# Side-chain requirements of a minibinder against acyl carrier protein

The site considered here on acyl carrier protein places exposed leucine and valine side chains among aspartates and glutamates. A binder must therefore cover a nonpolar surface while accommodating carboxylates that are costly to remove from water. The starting design is a 75-residue minibinder that meets this site with two helices.

Target sequence: MTAAPFTLDDLKRVLLEGSGAPEGVDLDAADVPDTEFEQLGYDSLALLETASRIEREYGIELDESVVGDATTPRAFVAAVAAHAA

Starting binder sequence: SLLARIYWAAAKLLLASYERSLRKADERTAGRSAREQRRLRQRVRRFSLHRFEMLERAYRAAVRAERRRNGLRPQ

Here is the predicted structure of the unmutated complex.
């Protein structure tokens, strides 16, 4: 099990593999990392699905704080990284 | 906290149920148009989101109730 850093690019990939990009949203746009998931068009179910995929792919254990407290992509990545440590 | 762990376990069960329903929807629309598949998946998703929102509301209510009980007790 390798503890590779979890990055914004990793989150983007997982979001696309699961929920996909919301209609009209470019996940590569410069402001996306600091835009709230709700504003991007993602809901709690999408975030839960994403967290579960990350747990399986990276072999880590996450908790509700990732879905409940991490409102932007940058915050989500930070929360995931904290659990991987 | 125990409440958070119970919530997380319940959320994961709802997610598994959602994923199972999506697989059934895909089987049901095999060989049909992408539009039909998308429509059925959207219906499944709307139903699952509602259930998840109800769970989330119950969890937040339980957290508020726990805080009220703790706030009434001497520290």
């Amino acid at each position: 099990m390798t503890a590779a850093p979890f990055t914004l690019d990793d989150l983007k990939r997982v979001l696309l593999e699961g929920s996909g990009a919301p209609e009209g949203v470019d996940l590569d746009a410069a402001d996306v990392p600091d835009t709230e998931f709700e504003q991007l068009g993602y809901d709690s179910l999408a975030l839960l699905e994403t967290a579960s995929r990350i747990e399986r792919e990276y072999g880590i254990e996450l908790d509700e704080s990732v879905v409940g407290d991490a409102t932007t992509p940058r915050a989500f990545v930070a929360a995931v990284a904290a659990h991987a440590a | 906290s125990l409440l958070a762990r119970i919530y997380w376990a319940a959320a994961k069960l709802l997610l598994a149920s959602y994923e199972r329903s999506l697989r059934k929807a895909d089987e049901r629309t095999a060989g049909r148009s992408a539009r039909e598949q998308r429509r059925l998946r959207q219906r499944v998703r709307r139903f699952s989101l509602h259930r998840f929102e109800m769970l989330e509301r119950a969890y937040r209510a339980a957290v508020r109730a726990e805080r009220r009980r703790n706030g009434l007790r001497p520290q």

All structures and effects on binding described here are computed, not measured. Each variant introduces one or more replacements into the running best, which is initially the starting binder.

1. Tyr7Phe removes the hydroxyl from a ring on the binder's first helix that lies against target Glu64. Should this replacement be made, recognition of the target is predicted to improve, and the variant becomes the running best. Phenylalanine keeps the same contact, which suggests that the ring is the useful part and that the hydroxyl may carry an unrewarded desolvation cost.

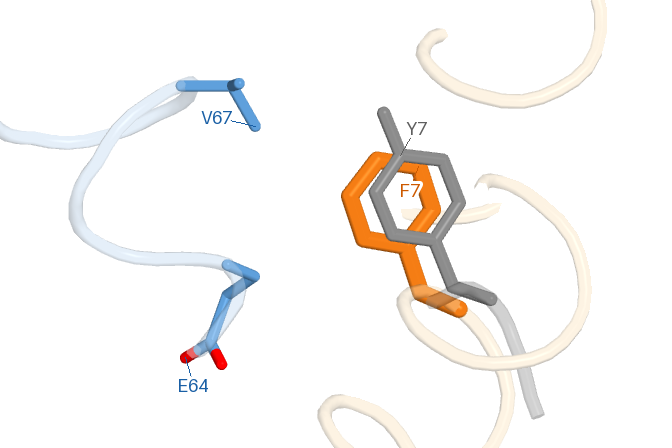
Tyr7Phe beside target Glu64 and Val67, with the old side chain in gray, the new one in orange and target residues in blue. These views use one predicted model apiece and draw its polar contacts as dashes; a bond that most other predictions lack is treated as absent in the text.

2. Trp8Tyr alters a first-helix residue that touches target Leu48, Leu62, Asp63, Glu64 and Val67 and hydrogen-bonds to the Leu62 backbone. Against the running best, the variant is computed to be worse, so Trp8 stays. Tyrosine hydrogen-bonds to target Glu55 but loses the backbone bond, along with Leu48, Glu64 and Val67. Its smaller ring probably cannot span the surface that the indole covers.

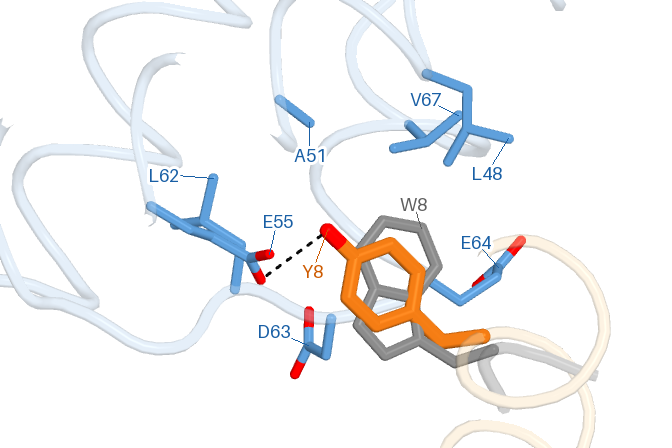
Trp8Tyr among target Leu48, Glu55, Leu62, Asp63, Glu64 and Val67.

3. Glu56Gln neutralizes a second-helix side chain that only grazes target Ser44 and Val67. Predicted binding after this replacement is improved, and Gln56 is carried forward. The amide hydrogen-bonds to Ser44, while binder Trp8 gains contact with target Ala51 and a hydrogen bond to Glu55, and binder Ala4 eases off target Glu64. Either the new bonds or reduced repulsion from the acidic target could account for the gain.

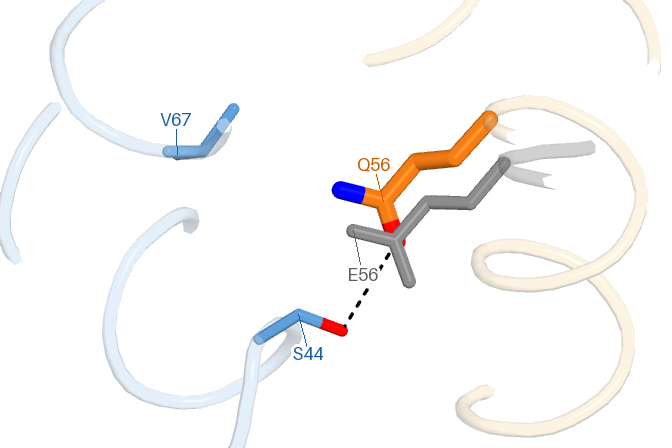
Glu56Gln beside target Ser44 and Val67.

4. Ala4Gly deletes a first-helix methyl group in marginal contact with target Glu64. With this replacement, modelled affinity is maintained, and the running best keeps alanine. Glycine is equally peripheral, so the methyl appears to contribute little.

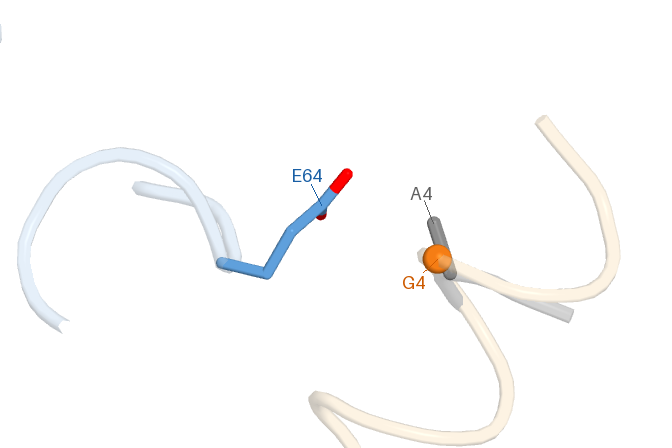
Ala4Gly near target Glu64.

5. Phe7Gly removes the ring that rests on target Glu64. Should it be made, recognition is expected to deteriorate, so Phe7 is retained. Glycine scarcely reaches Glu64, and although binder Ala4 now meets target Asp63, binder Gln56 loses its bond to target Ser44. Lost packing and a more flexible helix are both plausible causes.

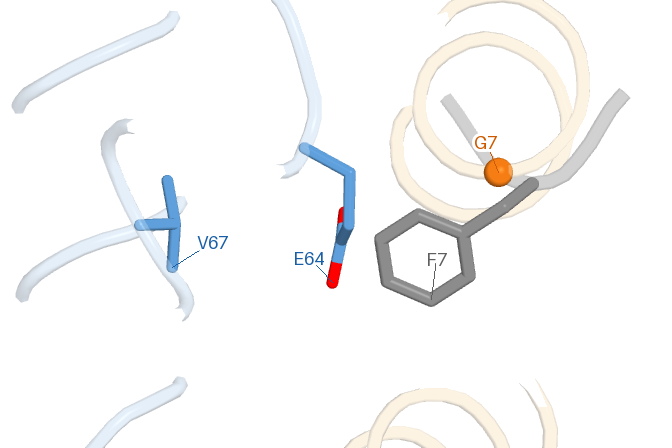
Phe7Gly beside target Glu64 and Val67.

6. Arg45Phe replaces a second-helix residue that forms a salt bridge with target Asp43 and lies along target Leu45. Relative to the running best, the prediction is far worse, and the variant is set aside. No reliable bound arrangement emerges. A phenyl ring cannot pair with a carboxylate, so loss of the salt bridge is a likely cause.

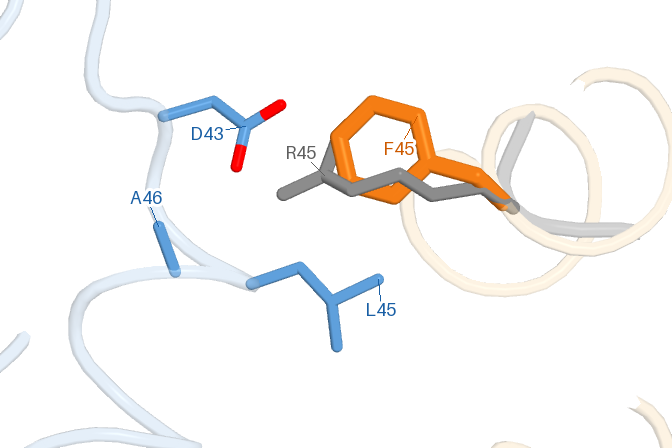
Arg45Phe superimposed on the earlier design's pose, with target Asp43, Leu45 and Ala46.

7. Arg45Leu puts an aliphatic side chain in place of the same arginine, the partner of target Asp43 and Leu45. Predicted binding afterwards is greatly reduced, and arginine stays. The binder again cannot be placed with confidence, suggesting that a nonpolar, helix-favoring residue is insufficient here.

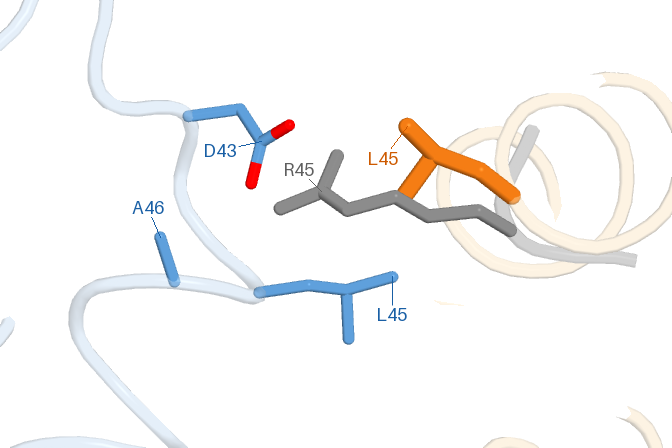
Arg45Leu beside target Asp43, Leu45 and Ala46.

8. Ile6Arg, Ala11Ser and Arg73Pro are introduced together. Ala11, on the first helix, touches target Leu48, whereas Ile6 on that helix and Arg73 in a loop make no persistent target contact. Computed affinity is improved, and all three enter the running best. Ser11 still touches Leu48, the other two remain out of contact, and binder Trp8 gains target Val66 while losing its hydrogen bond to Glu55. These contacts do not clearly explain the gain, and no single replacement can be credited.

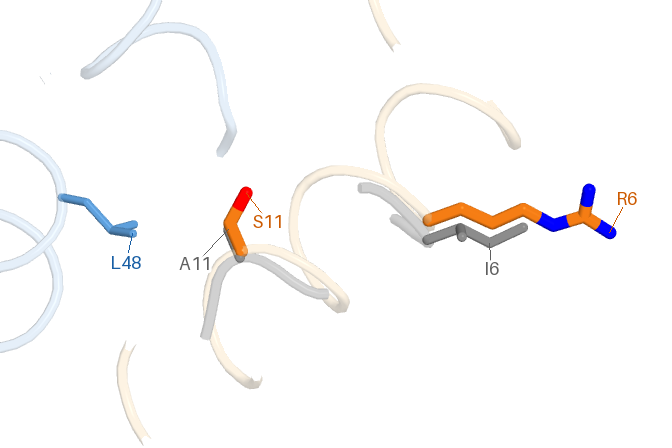
Ala11Ser and Ile6Arg, shown with target Leu48.

9. Trp8Arg substitutes a cation for the indole that covers target Leu48, Leu62, Asp63, Glu64, Val66 and Val67. Should this exchange be made, recognition is predicted to deteriorate, and it is not kept. Arginine forms salt bridges with target Glu55 and Glu61 and preserves the bond to the Leu62 backbone, but leaves Leu48 and both valines. As with tyrosine, new polar contacts seem not to repay the lost nonpolar coverage.

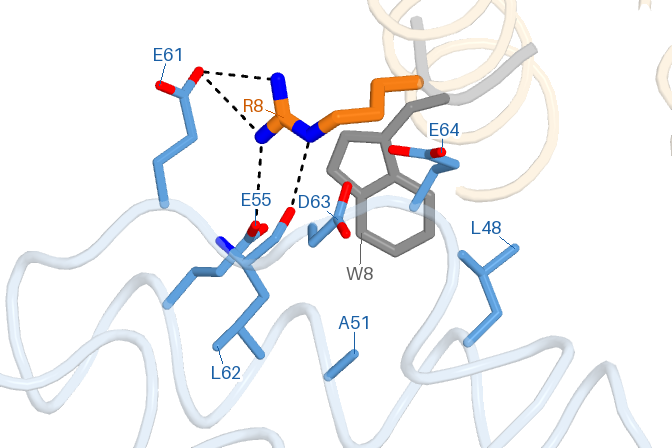
Trp8Arg among target Leu48, Glu55, Glu61, Leu62 and Glu64.

10. Gln56Thr shortens the side chain that hydrogen-bonds to target Ser44. Against the running best, the variant is computed to be equivalent, and Gln56 remains. Threonine has no lasting target contact, and binder Trp8 loses target Val66. The Ser44 bond thus looks dispensable, and the advantage of glutamine over glutamate more probably reflects removal of the negative charge.

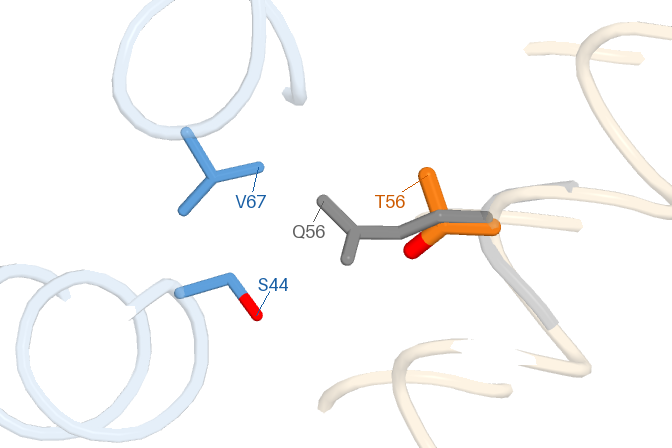
Gln56Thr beside target Ser44 and Val67.

11. Phe52Ile exchanges a second-helix ring, seated against target Ser44 and Leu48, for a branched aliphatic group. Modelled binding after the replacement is reduced, so Phe52 stays. Isoleucine touches target Leu45 instead, while binder Leu49 loses its own contact with that residue. The reach and shape of the ring appear to matter beyond its hydrophobicity.

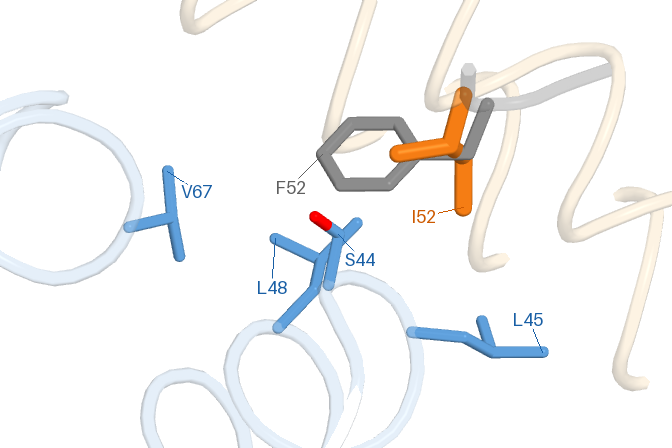
Phe52Ile among target Ser44, Leu45, Leu48 and Val67.

12. Tyr18Asp places a short acid where a first-helix ring leans on target Leu45. Predicted affinity is greatly worsened, and the variant is dropped. No dependable complex is obtained. Aspartate presumably forfeits the packing on Leu45 while bringing negative charge toward an acidic surface.

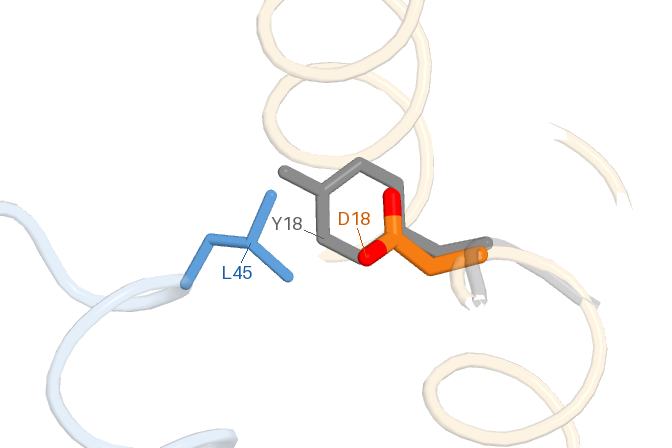
Tyr18Asp superimposed on the earlier design's pose, with target Leu45.

13. Arg45His substitutes an imidazole for the side chain that engages target Asp43 and Leu45. Should it be made, recognition is expected to deteriorate sharply, and Arg45 is retained. The bound geometry is uncertain. Histidine is shorter and mostly neutral, so this result, with those for phenylalanine and leucine, points to a need for positive charge with long reach.

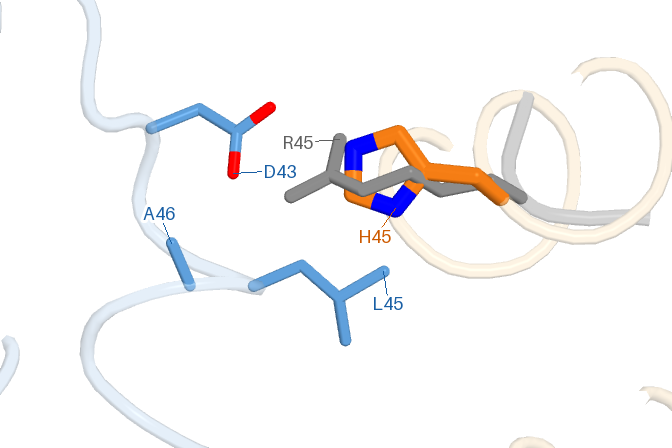
Arg45His superimposed on the earlier design's pose, with target Asp43, Leu45 and Ala46.

14. Phe7Arg, Tyr18Trp and Tyr59Met change three aromatic residues at once. Phe7 touches target Glu64 and Val67, Tyr18 touches target Leu45, and Tyr59, on the second helix, touches target Glu64. Compared with the running best, the prediction is far worse, and none is kept. Arg7 retains only Glu64, Trp18 meets target Leu45 and Glu49, and Met59 has no stable contact. Binder Trp8 loses target Val66 but hydrogen-bonds to Glu55, and binder Ser11 bonds to target Glu64. Thinner packing around the valines may contribute, although the three effects cannot be separated here.

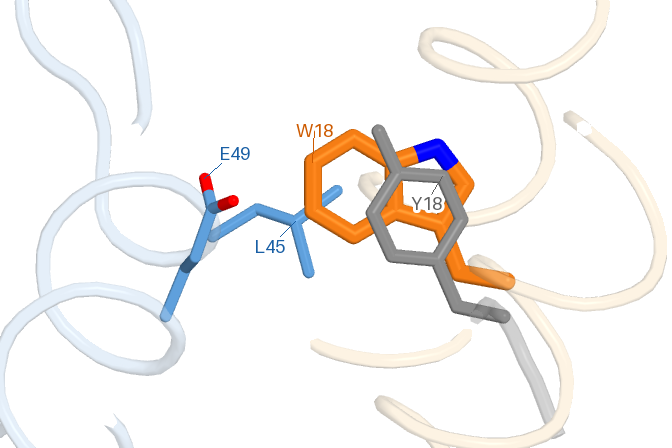
Tyr18Trp, one replacement in this variant, beside target Leu45 and Glu49.

15. Ala4Ile enlarges the residue that just brushes target Glu64. Computed binding after this change is reduced, and alanine stays. Isoleucine reaches target Asp63, binder Trp8 trades target Val66 for Glu55, and binder Phe52 gains target Val67. Bulk at this edge may disturb the seating of the helix despite the added contacts.

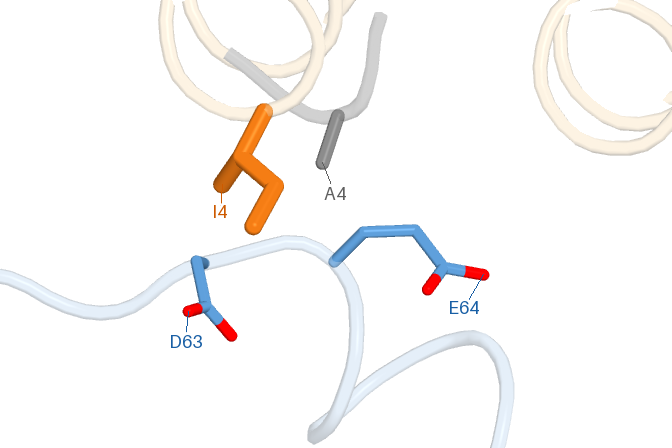
Ala4Ile beside target Asp63 and Glu64.

16. Ala4Pro, Glu19Asp and Leu49His are combined. On the first helix, Ala4 and Glu19 lightly touch target Glu64 and Arg56, respectively; on the second, Leu49 lies against target Asp43 and Leu45. Predicted affinity is maintained, and the running best stands. Pro4 remains marginal, His49 keeps both contacts, and Asp19 approaches the like charge of target Glu49. Binder Glu53 gains a hydrogen bond to target Ser44, and binder Trp8 again trades target Val66 for Glu55. The individual effects may be small or may cancel.

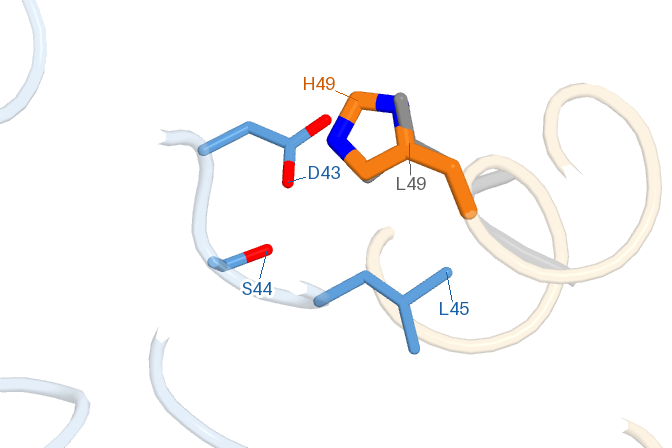
Leu49His beside target Asp43, Ser44 and Leu45.

17. Tyr18Trp, now made alone, enlarges the ring that rests on target Leu45. Should this replacement be made, recognition is predicted to deteriorate severely, so tyrosine is kept. No trustworthy placement of the binder results, and this replacement could by itself account for the outcome of variant 14. Since aspartate also fares badly, the position seems to need a ring of about tyrosine's size and shape.

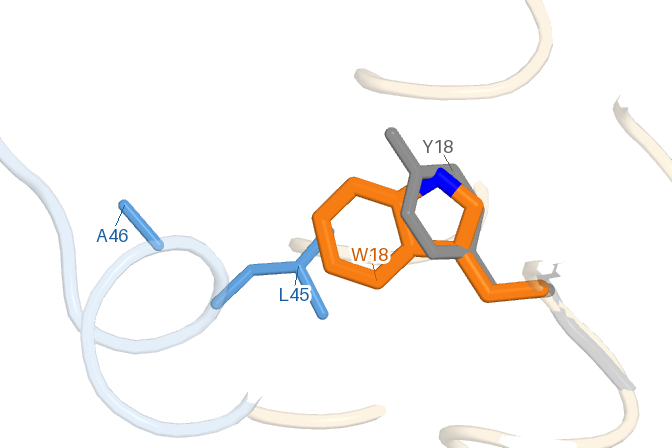
Tyr18Trp superimposed on the earlier design's pose, with target Leu45 and Ala46.

The best design overall is variant 8, which carries Ile6Arg, Tyr7Phe, Ala11Ser, Glu56Gln and Arg73Pro. Its interface is modelled with confidence, and its predicted binding is far better than that of the starting design.

Final binder sequence: SLLARRFWAASKLLLASYERSLRKADERTAGRSAREQRRLRQRVRRFSLHRFEMLQRAYRAAVRAERRRNGLPPQ

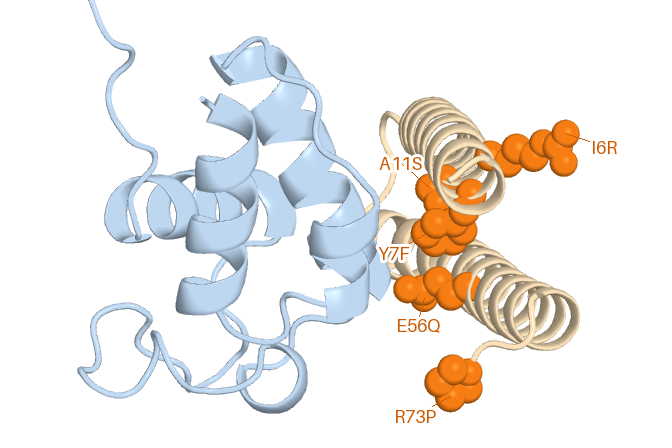
The final complex, with the target in pale blue, the binder in pale orange and side chains that differ from the start as orange spheres.

The predictions favor a binder that combines a well-placed positive charge with closely fitted aromatic rings. The most sensitive positions are Arg45, which pairs with target Asp43, and Tyr18, which covers target Leu45. Binder Trp8 is preferred for spanning target Leu48 and the valines while bonding to the Leu62 backbone. Phenylalanine suits binder position 7, against target Glu64 and Val67, and position 52, against target Ser44 and Leu48. Binder Lys12, paired with target Glu55, and binder Leu15, against target Leu48 and Glu49, also line the interface but are untested.

Elsewhere on the binder, the predictions favor a neutral polar residue at position 56 and a small one at position 4. They disfavor acids at positions 18 and 56, tryptophan at 18, uncharged residues at 45, and giving up the nonpolar coverage of Trp8 in return for extra polar contacts.